An arginine on a loop of bis(5'-nucleosyl)-tetraphosphatase [asymmetrical], an enzyme from the Patescibacteria group, puts a positive charge right beside a run of phenylalanine, glycine and leucine. That mix of charged and greasy surface is the target for a 64-residue minibinder. Every structure and outcome here is computed, and none is measured in the lab.

Target sequence: MEKEISAGIIIYRKTNKGPKFLLLYHGHNYWNFPKGKLETGQKFIEGGMVQEREKSFHAAIREVREETGLGRNDLKFFGLFRASEQFTFWRQNKKIFKTVIFYLAETPKKDIKLSSEHEGFGWFSYKEAVKTLGNRKGNQIVLKQAFDALQKPIGAIVGKRTVC

Starting binder: QYKITIDSEPISEDENGKYTVYLVTVLDEDYDEIATFYMVIYKDGGKIYIYFFDENANLLAEIQ

Backbone model:
Amino acid sequence: MEKEISAGIIIYRKTNKGPKFLLLYHGHNYWNFPKGKLETGQKFIEGGMVQEREKSFHAAIREVREETGLGRNDLKFFGLFRASEQFTFWRQNKKIFKTVIFYLAETPKKDIKLSSEHEGFGWFSYKEAVKTLGNRKGNQIVLKQAFDALQKPIGAIVGKRTVC
Amino acid sequence: QYKITIDSEPISEDENGKYTVYLVTVLDEDYDEIATFYMVIYKDGGKIYIYFFDENANLLAEIQ
Repeated sequence: MEKEISAGIIIYRKTNKGPKFLLLYHGHNYWNFPKGKLETGQKFIEGGMVQEREKSFHAAIREVREETGLGRNDLKFFGLFRASEQFTFWRQNKKIFKTVIFYLAETPKKDIKLSSEHEGFGWFSYKEAVKTLGNRKGNQIVLKQAFDALQKPIGAIVGKRTVC
Repeated sequence: QYKITIDSEPISEDENGKYTVYLVTVLDEDYDEIATFYMVIYKDGGKIYIYFFDENANLLAEIQ
């Protein structure tokens, strides 16, 4: 079974009514988080060239920039979060095992510069995003993990360790 | 043989400089990520504390 890895970012905006999450529209009632495949490149080391797979964090930032126009400086990452979803699908008579890794980040920017692949975007509350994702359980699980993480910010977690 | 890498730039920082979070990645021979941890440097009262957390914010180790 062939393996494929993608990385993306669950992006949210803070609002006075709670976090709003970015979903991109692919058409045909298909919404998803911004994401894309990890790349493989060549690296020169002592003794010759080796193949090096792109780190998932760097891939996530690159793909988000390509799909939304948001760069690294537009993103404030939630530090203690990294989630994944896994599924299989068929491509040209081959079964592919897919892993998608997600990081979590806030942006102050409401405006998104979509790539030509996407037909639209929206900012959704948690409940709206769950509904918009429909029966896509993997995406809903990762979104729930992100929403739950936002209820316990790093300052609260680390602050507990220093009491006593 | 596995490699441990830490990005030179933190993934997250506290606005007041109380803590800084670094992504720590364990790579296999093919440079695939096989494990990921977070190193948190926390400053309080002139002391420095170092914590390691997993991807779900569970404490793995504490120094000082």

The binder lays its strands across the target's F57, the loop from F77 to R82, and a helix around V158, while acidic side chains on its own loops pair with the target's R53, K55 and R82. Each mutant is made from the best design so far, which we call the template.

D7→Q + F53→D, compared with the starting template, is predicted to reduce affinity sharply. The binder's D7 forms a salt bridge with target K55, and its F53, on strand 5, rests against target L80 and I157. The mutant cannot be placed reliably. Losing the bridge or pushing a charge onto a hydrophobic patch could each be responsible.

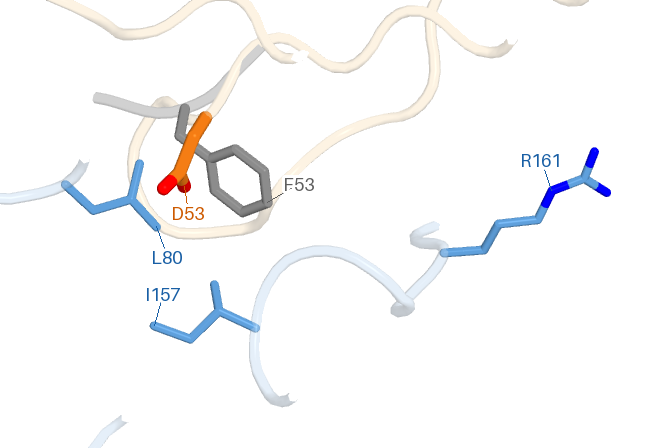
F53→D beside target L80, I157 and R161, with the old side chain in gray, the new one in orange and target residues in blue. Each close-up shows one of several predicted models, with close polar atoms joined by dashes; the discussion ignores those that don't recur across predictions.

There is reason to expect that Y19→E + L23→F makes binding much weaker. Both sit on strand 3, where Y19 meets target I154 and G155, and L23 meets target F57. No clear binding mode emerges, so we cannot tell whether the new charge or the extra bulk matters more.

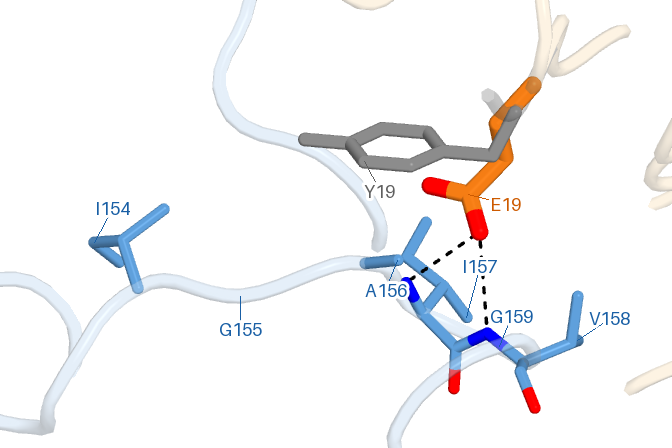
Y19→E beside the target stretch from I154 to G159.

Next to the template, the E33→L mutant is predicted to bind far worse. This loop glutamate hydrogen-bonds to both the backbone and side chain of target S56 and forms a salt bridge with target R82. Leucine can do none of that, which probably explains why the binder's position becomes uncertain.

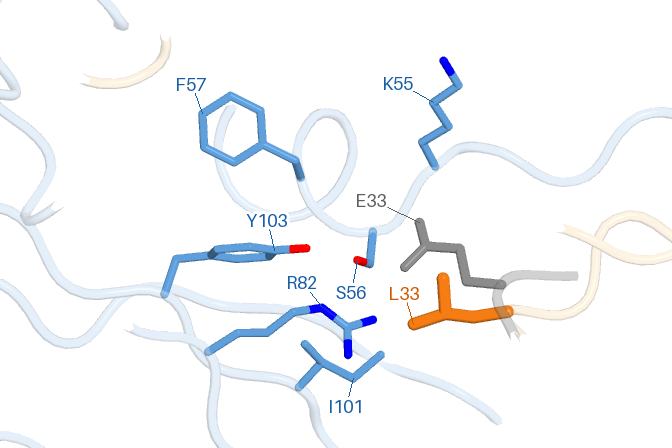
E33→L laid onto the template's pose, near target S56 and R82.

With F53→L, the modelled complex is less stable. Leucine is still hydrophobic, yet the mutant has no dependable docking arrangement. The smaller side chain may cover target L80 and I157 less fully than the aromatic ring does.

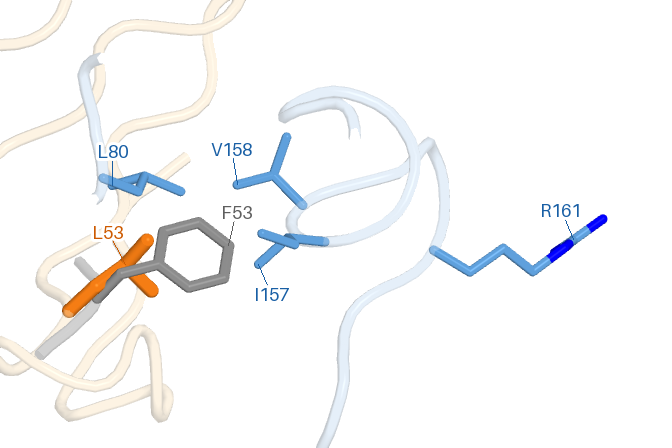
F53→L with target L80, I157, V158 and R161.

L23→G is predicted to cut affinity severely. Glycine removes the side chain that leans on target F57, and no convincing complex forms. It is also a poor strand former, so the binder's own fold may suffer.

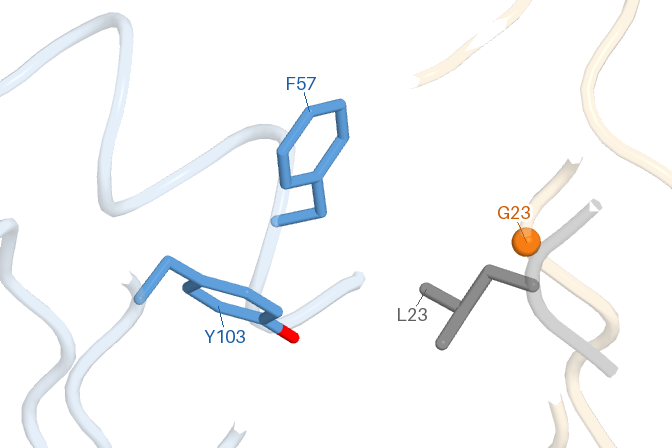
L23→G facing target F57 and Y103.

We can expect T25→F to make binding stronger, and this mutant becomes the template. Threonine at this strand 3 position has no lasting contact with the target, whereas phenylalanine lies against target K55, plausibly along the lysine's hydrocarbon stem. The binder's T5 and D7 give up their polar links to that lysine, D7 hydrogen-bonds to target H58 instead, and binder I11 and L23 both reach target Y103. The gain may come from this wider rearrangement as well as from the ring.

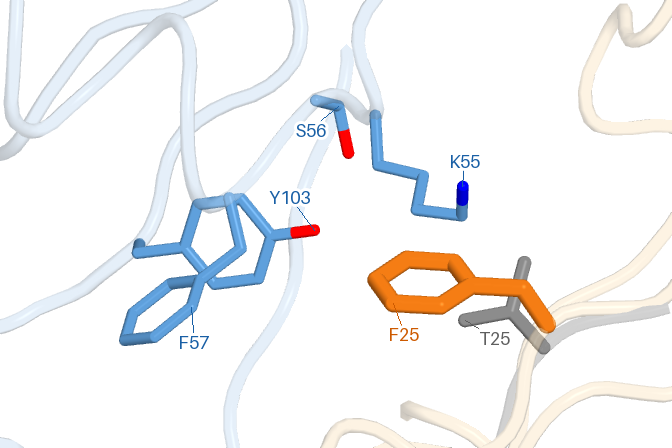
T25→F among target K55, S56, F57 and Y103.

The P10→G mutant binds worse than the template in the prediction. The loop proline's backbone hydrogen-bonds to target R72, which glycine only grazes. The binder's I11 also loses target F77 and Y103, and its D7 swings from target H58 back to K55. Proline's stiffness probably holds this stretch in place.

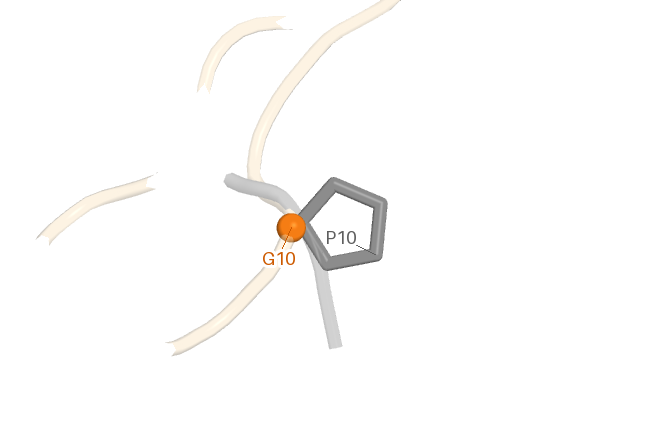
P10→G, with no target residue close enough to be drawn.

If the binder acquires Y51→N, the complex is expected to be about as stable as before, so the template keeps Y51. The tyrosine, on strand 5, only brushes target V158, R161 and T162. Asparagine adds a hydrogen bond to the backbone of target V158, but that may be worth little more than the bond to water it replaces.

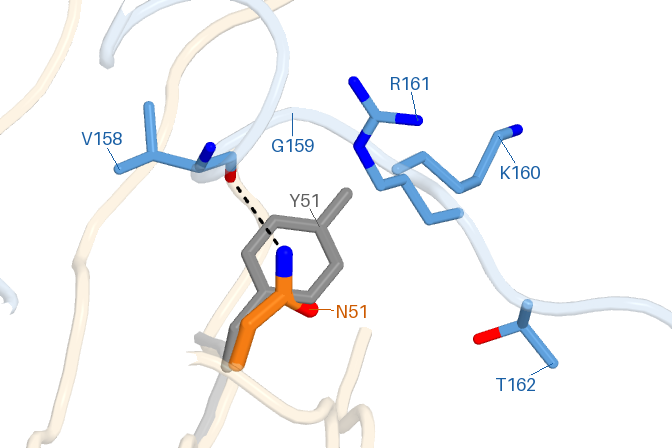
Y51→N beside the target stretch from V158 to T162.

Y38→F is predicted to enhance affinity, and it joins T25→F in the template. On strand 4, tyrosine sits against target G79 and L80 and hydrogen-bonds to the backbone of target F81. Phenylalanine gives up that bond but touches the whole target run from G79 to R82. Without the hydroxyl, the ring seems to settle more snugly onto the loop.

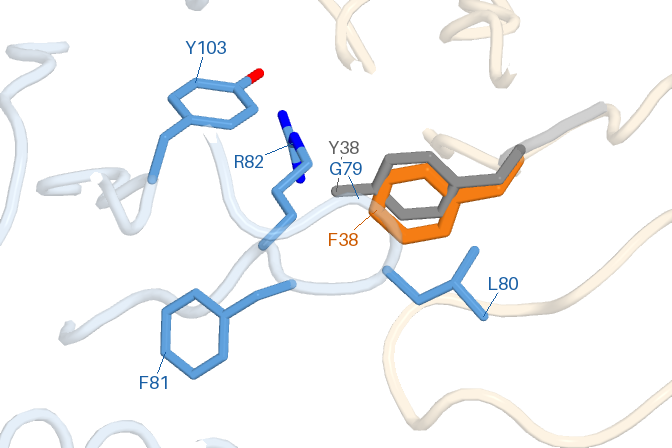
Y38→F with target G79, L80, F81, R82 and Y103.

There is reason to expect much weaker binding from F25→E + L27→I. In the template, both strand 3 residues press on target K55. The glutamate turns to form a salt bridge with target R82, the isoleucine makes no consistent contact, and the binder's D7 and I11 lose target H58 and F77, respectively. The new bridge apparently cannot repay those losses, though neither mutation is tested alone.

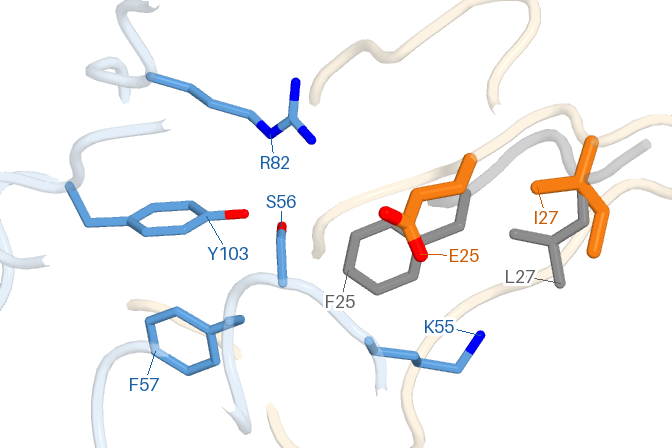
F25→E + L27→I near target K55, F57 and R82.

Against the template, the I11→T mutant is computed to bind far worse. Isoleucine on strand 2 nestles among three target aromatics, F57, F77 and Y103. Threonine keeps the backbone hydrogen bond to target R72 but reaches only the first of those rings. It is likely too small and polar for this cluster.

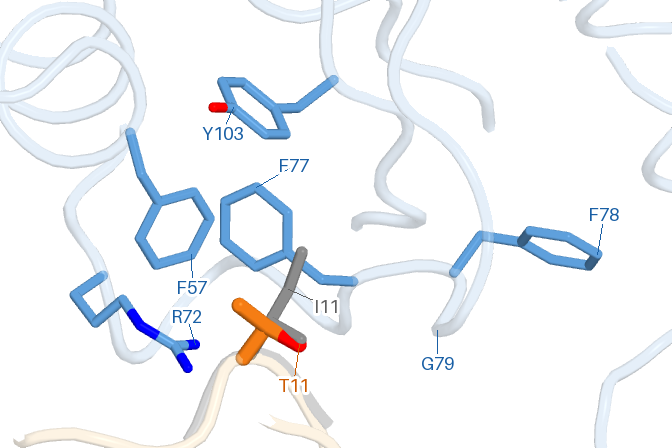
I11→T among target F57, R72, F77 and Y103.

With E33→L, now on the template carrying F25 and F38, the modelled complex is far less stable. The glutamate's links to target S56 and R82 are again removed, and again the binder has no trustworthy placement. Better packing elsewhere does not seem to compensate.

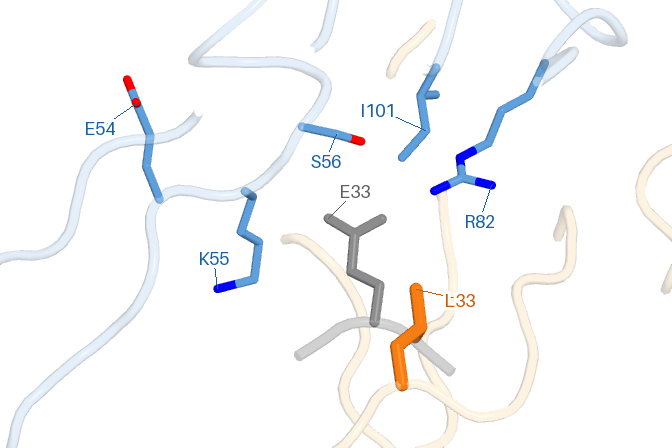
E33→L with target K55, S56, R82 and I101.

E33→A + F53→I is predicted to reduce affinity greatly. Alanine cannot make the polar bonds to target S56 and R82, and isoleucine replaces the ring lying on target L80. The resulting structure is too uncertain to read, although single mutations at both positions suggest that each could contribute.

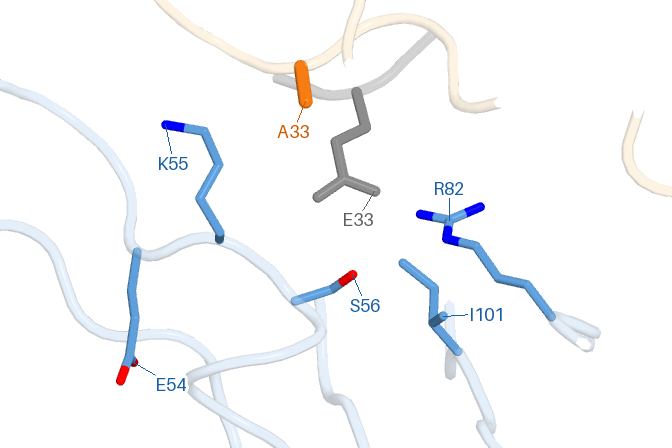
E33→A with target K55, S56, R82 and I101.

We can expect E15→D to make binding neither stronger nor weaker, and the template keeps E15. Either acid on this binder loop forms a salt bridge with target K76, presumably because the flexible lysine adjusts to the shorter side chain.

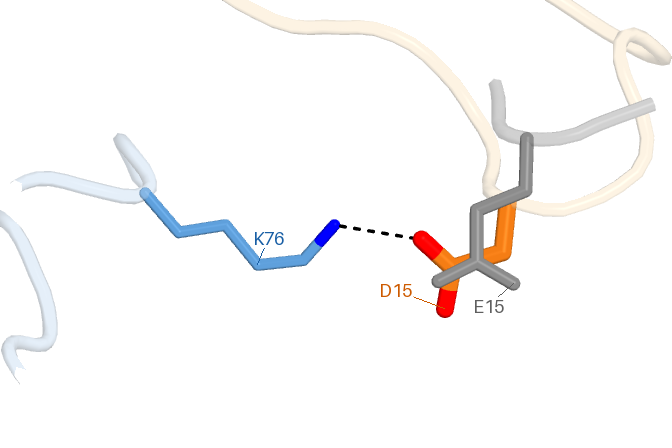
E15→D beside target K76.

The L27→W mutant is predicted to bind worse than the template. Tryptophan touches target K55 just as leucine does, but the binder's Y31 and E33 lose their packing against target E52 and S56, respectively. The large ring may nudge its neighbours out of position.

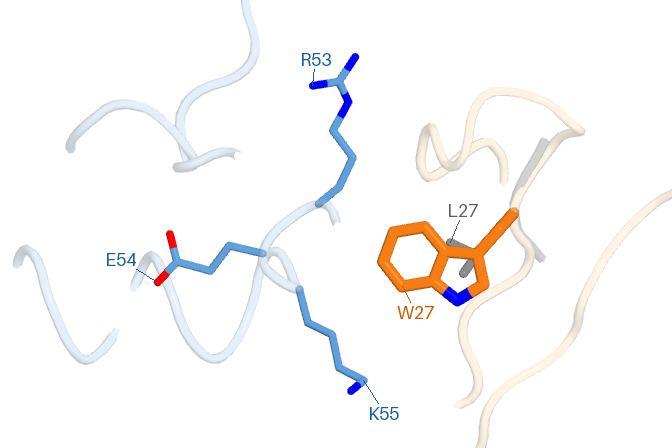
L27→W beside target R53, E54 and K55.

If the binder acquires V21→I + Y31→D, the complex is expected to be more stable, and both mutations enter the template. On strand 3, isoleucine keeps valine's contact with target G79 and extends to target L80. In the loop, aspartate trades tyrosine's contact with target E52 for one with target R53, whose positive charge should suit it. Fuller packing, a better charge match or both could explain the gain.

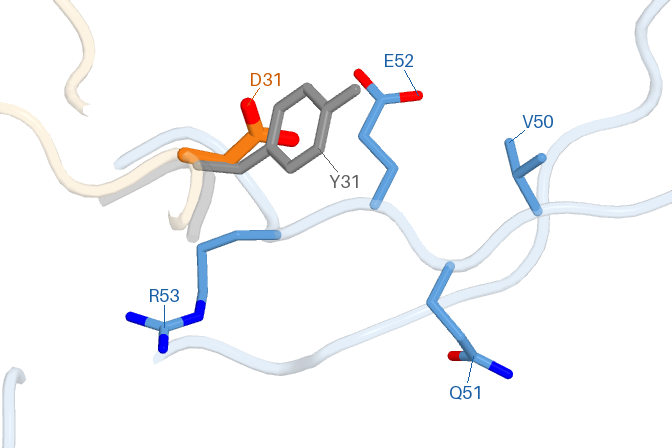
Y31→D near target V50, Q51, E52 and R53.

S8→K is predicted to preserve affinity, and the template stays as it is. Neither serine nor lysine at this loop position engages the target in any lasting way, so the added charge probably just faces solvent.

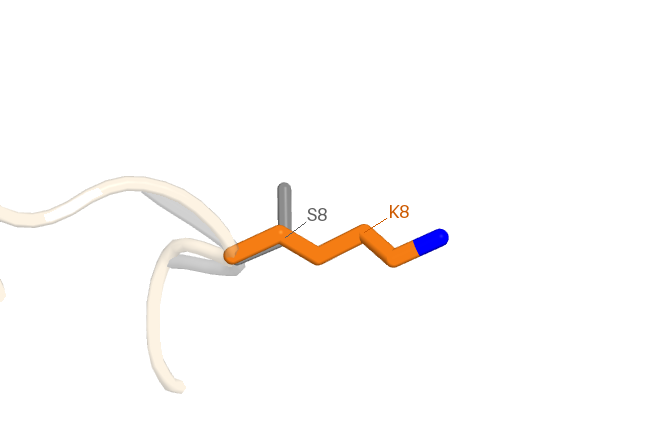
S8→K, with no target residue near enough to show.

There is reason to expect that P10→R + E55→R makes binding much weaker. The binder's E55 forms a salt bridge from its loop to target R82, and arginine there puts two positive charges side by side. At binder position 10, the backbone hydrogen bond to target R72 is lost and nearby contacts shift much as they do with glycine. Repulsion and a looser loop may both play a part.

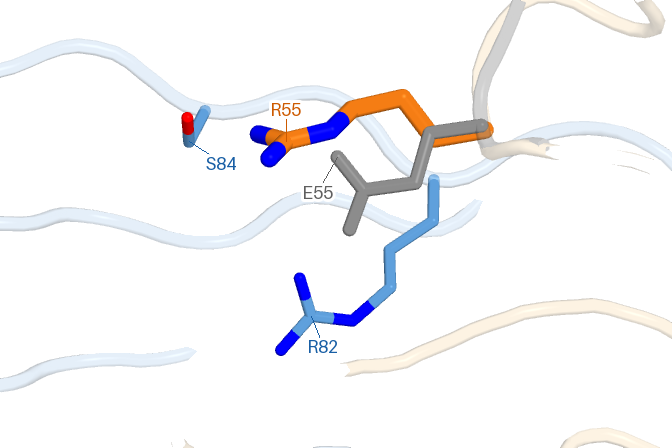
E55→R beside target R82 and S84.

Next to the template, the E33→G mutant is computed to bind far worse. The binder still docks, but glycine keeps none of the glutamate's contacts with target S56 and R82. Since both a bulky leucine and a tiny glycine fare badly here, the missing polar bonds are a likelier cause than crowding.

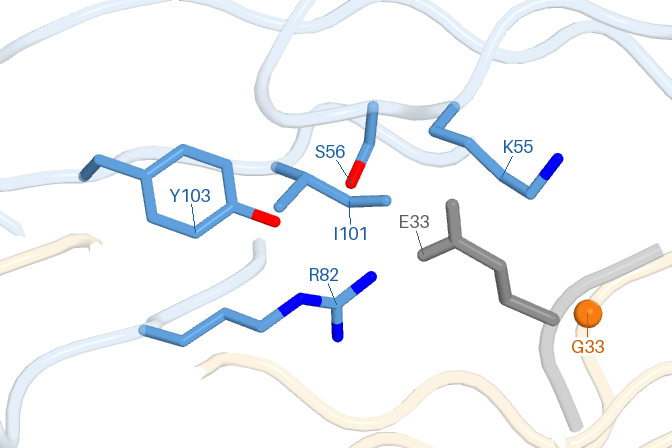
E33→G with target K55, S56, R82 and Y103.

The best design overall carries V21→I + T25→F + Y31→D + Y38→F. It is predicted to bind far better than the starting binder, and its interface is modelled with confidence.

Final binder: QYKITIDSEPISEDENGKYTIYLVFVLDEDDDEIATFFMVIYKDGGKIYIYFFDENANLLAEIQ

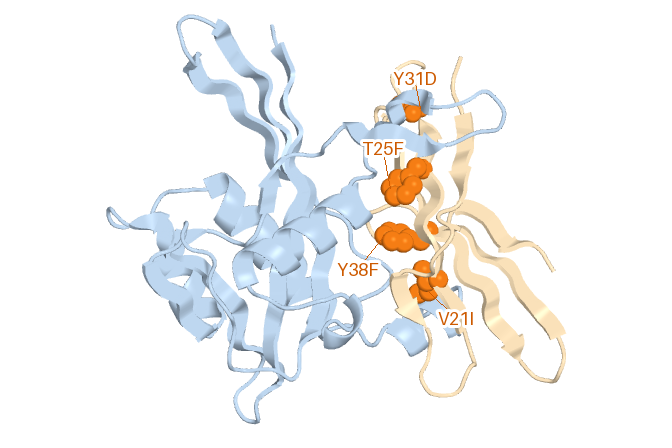
The whole final complex, with the target in pale blue, the binder in pale orange and the side chains that differ from the start as orange spheres.

So what does this target want? The predictions favor a closely fitted hydrophobic face on the binder's strands. That means I11 and L23 against the target's aromatic cluster around F57 and Y103, and phenylalanines at binder positions 38 and 53 around target L80. Even target K55 is well served by nonpolar partners, the binder's F25 and L27. Binder I21 and D31 are favored as a pair, with their separate contributions unknown.

Around that face, the predictions favor a glutamate at binder position 33 to link target S56 and R82, a proline at binder position 10 near target R72, and probably an acid at binder position 55. Binder positions 8, 15 and 51 tolerate the substitutions tried. The changes to avoid are shrinking the main hydrophobic side chains or making them polar, replacing the binder's E33 or P10, putting tryptophan at its position 27 and, most likely, pointing a positive charge at target R82.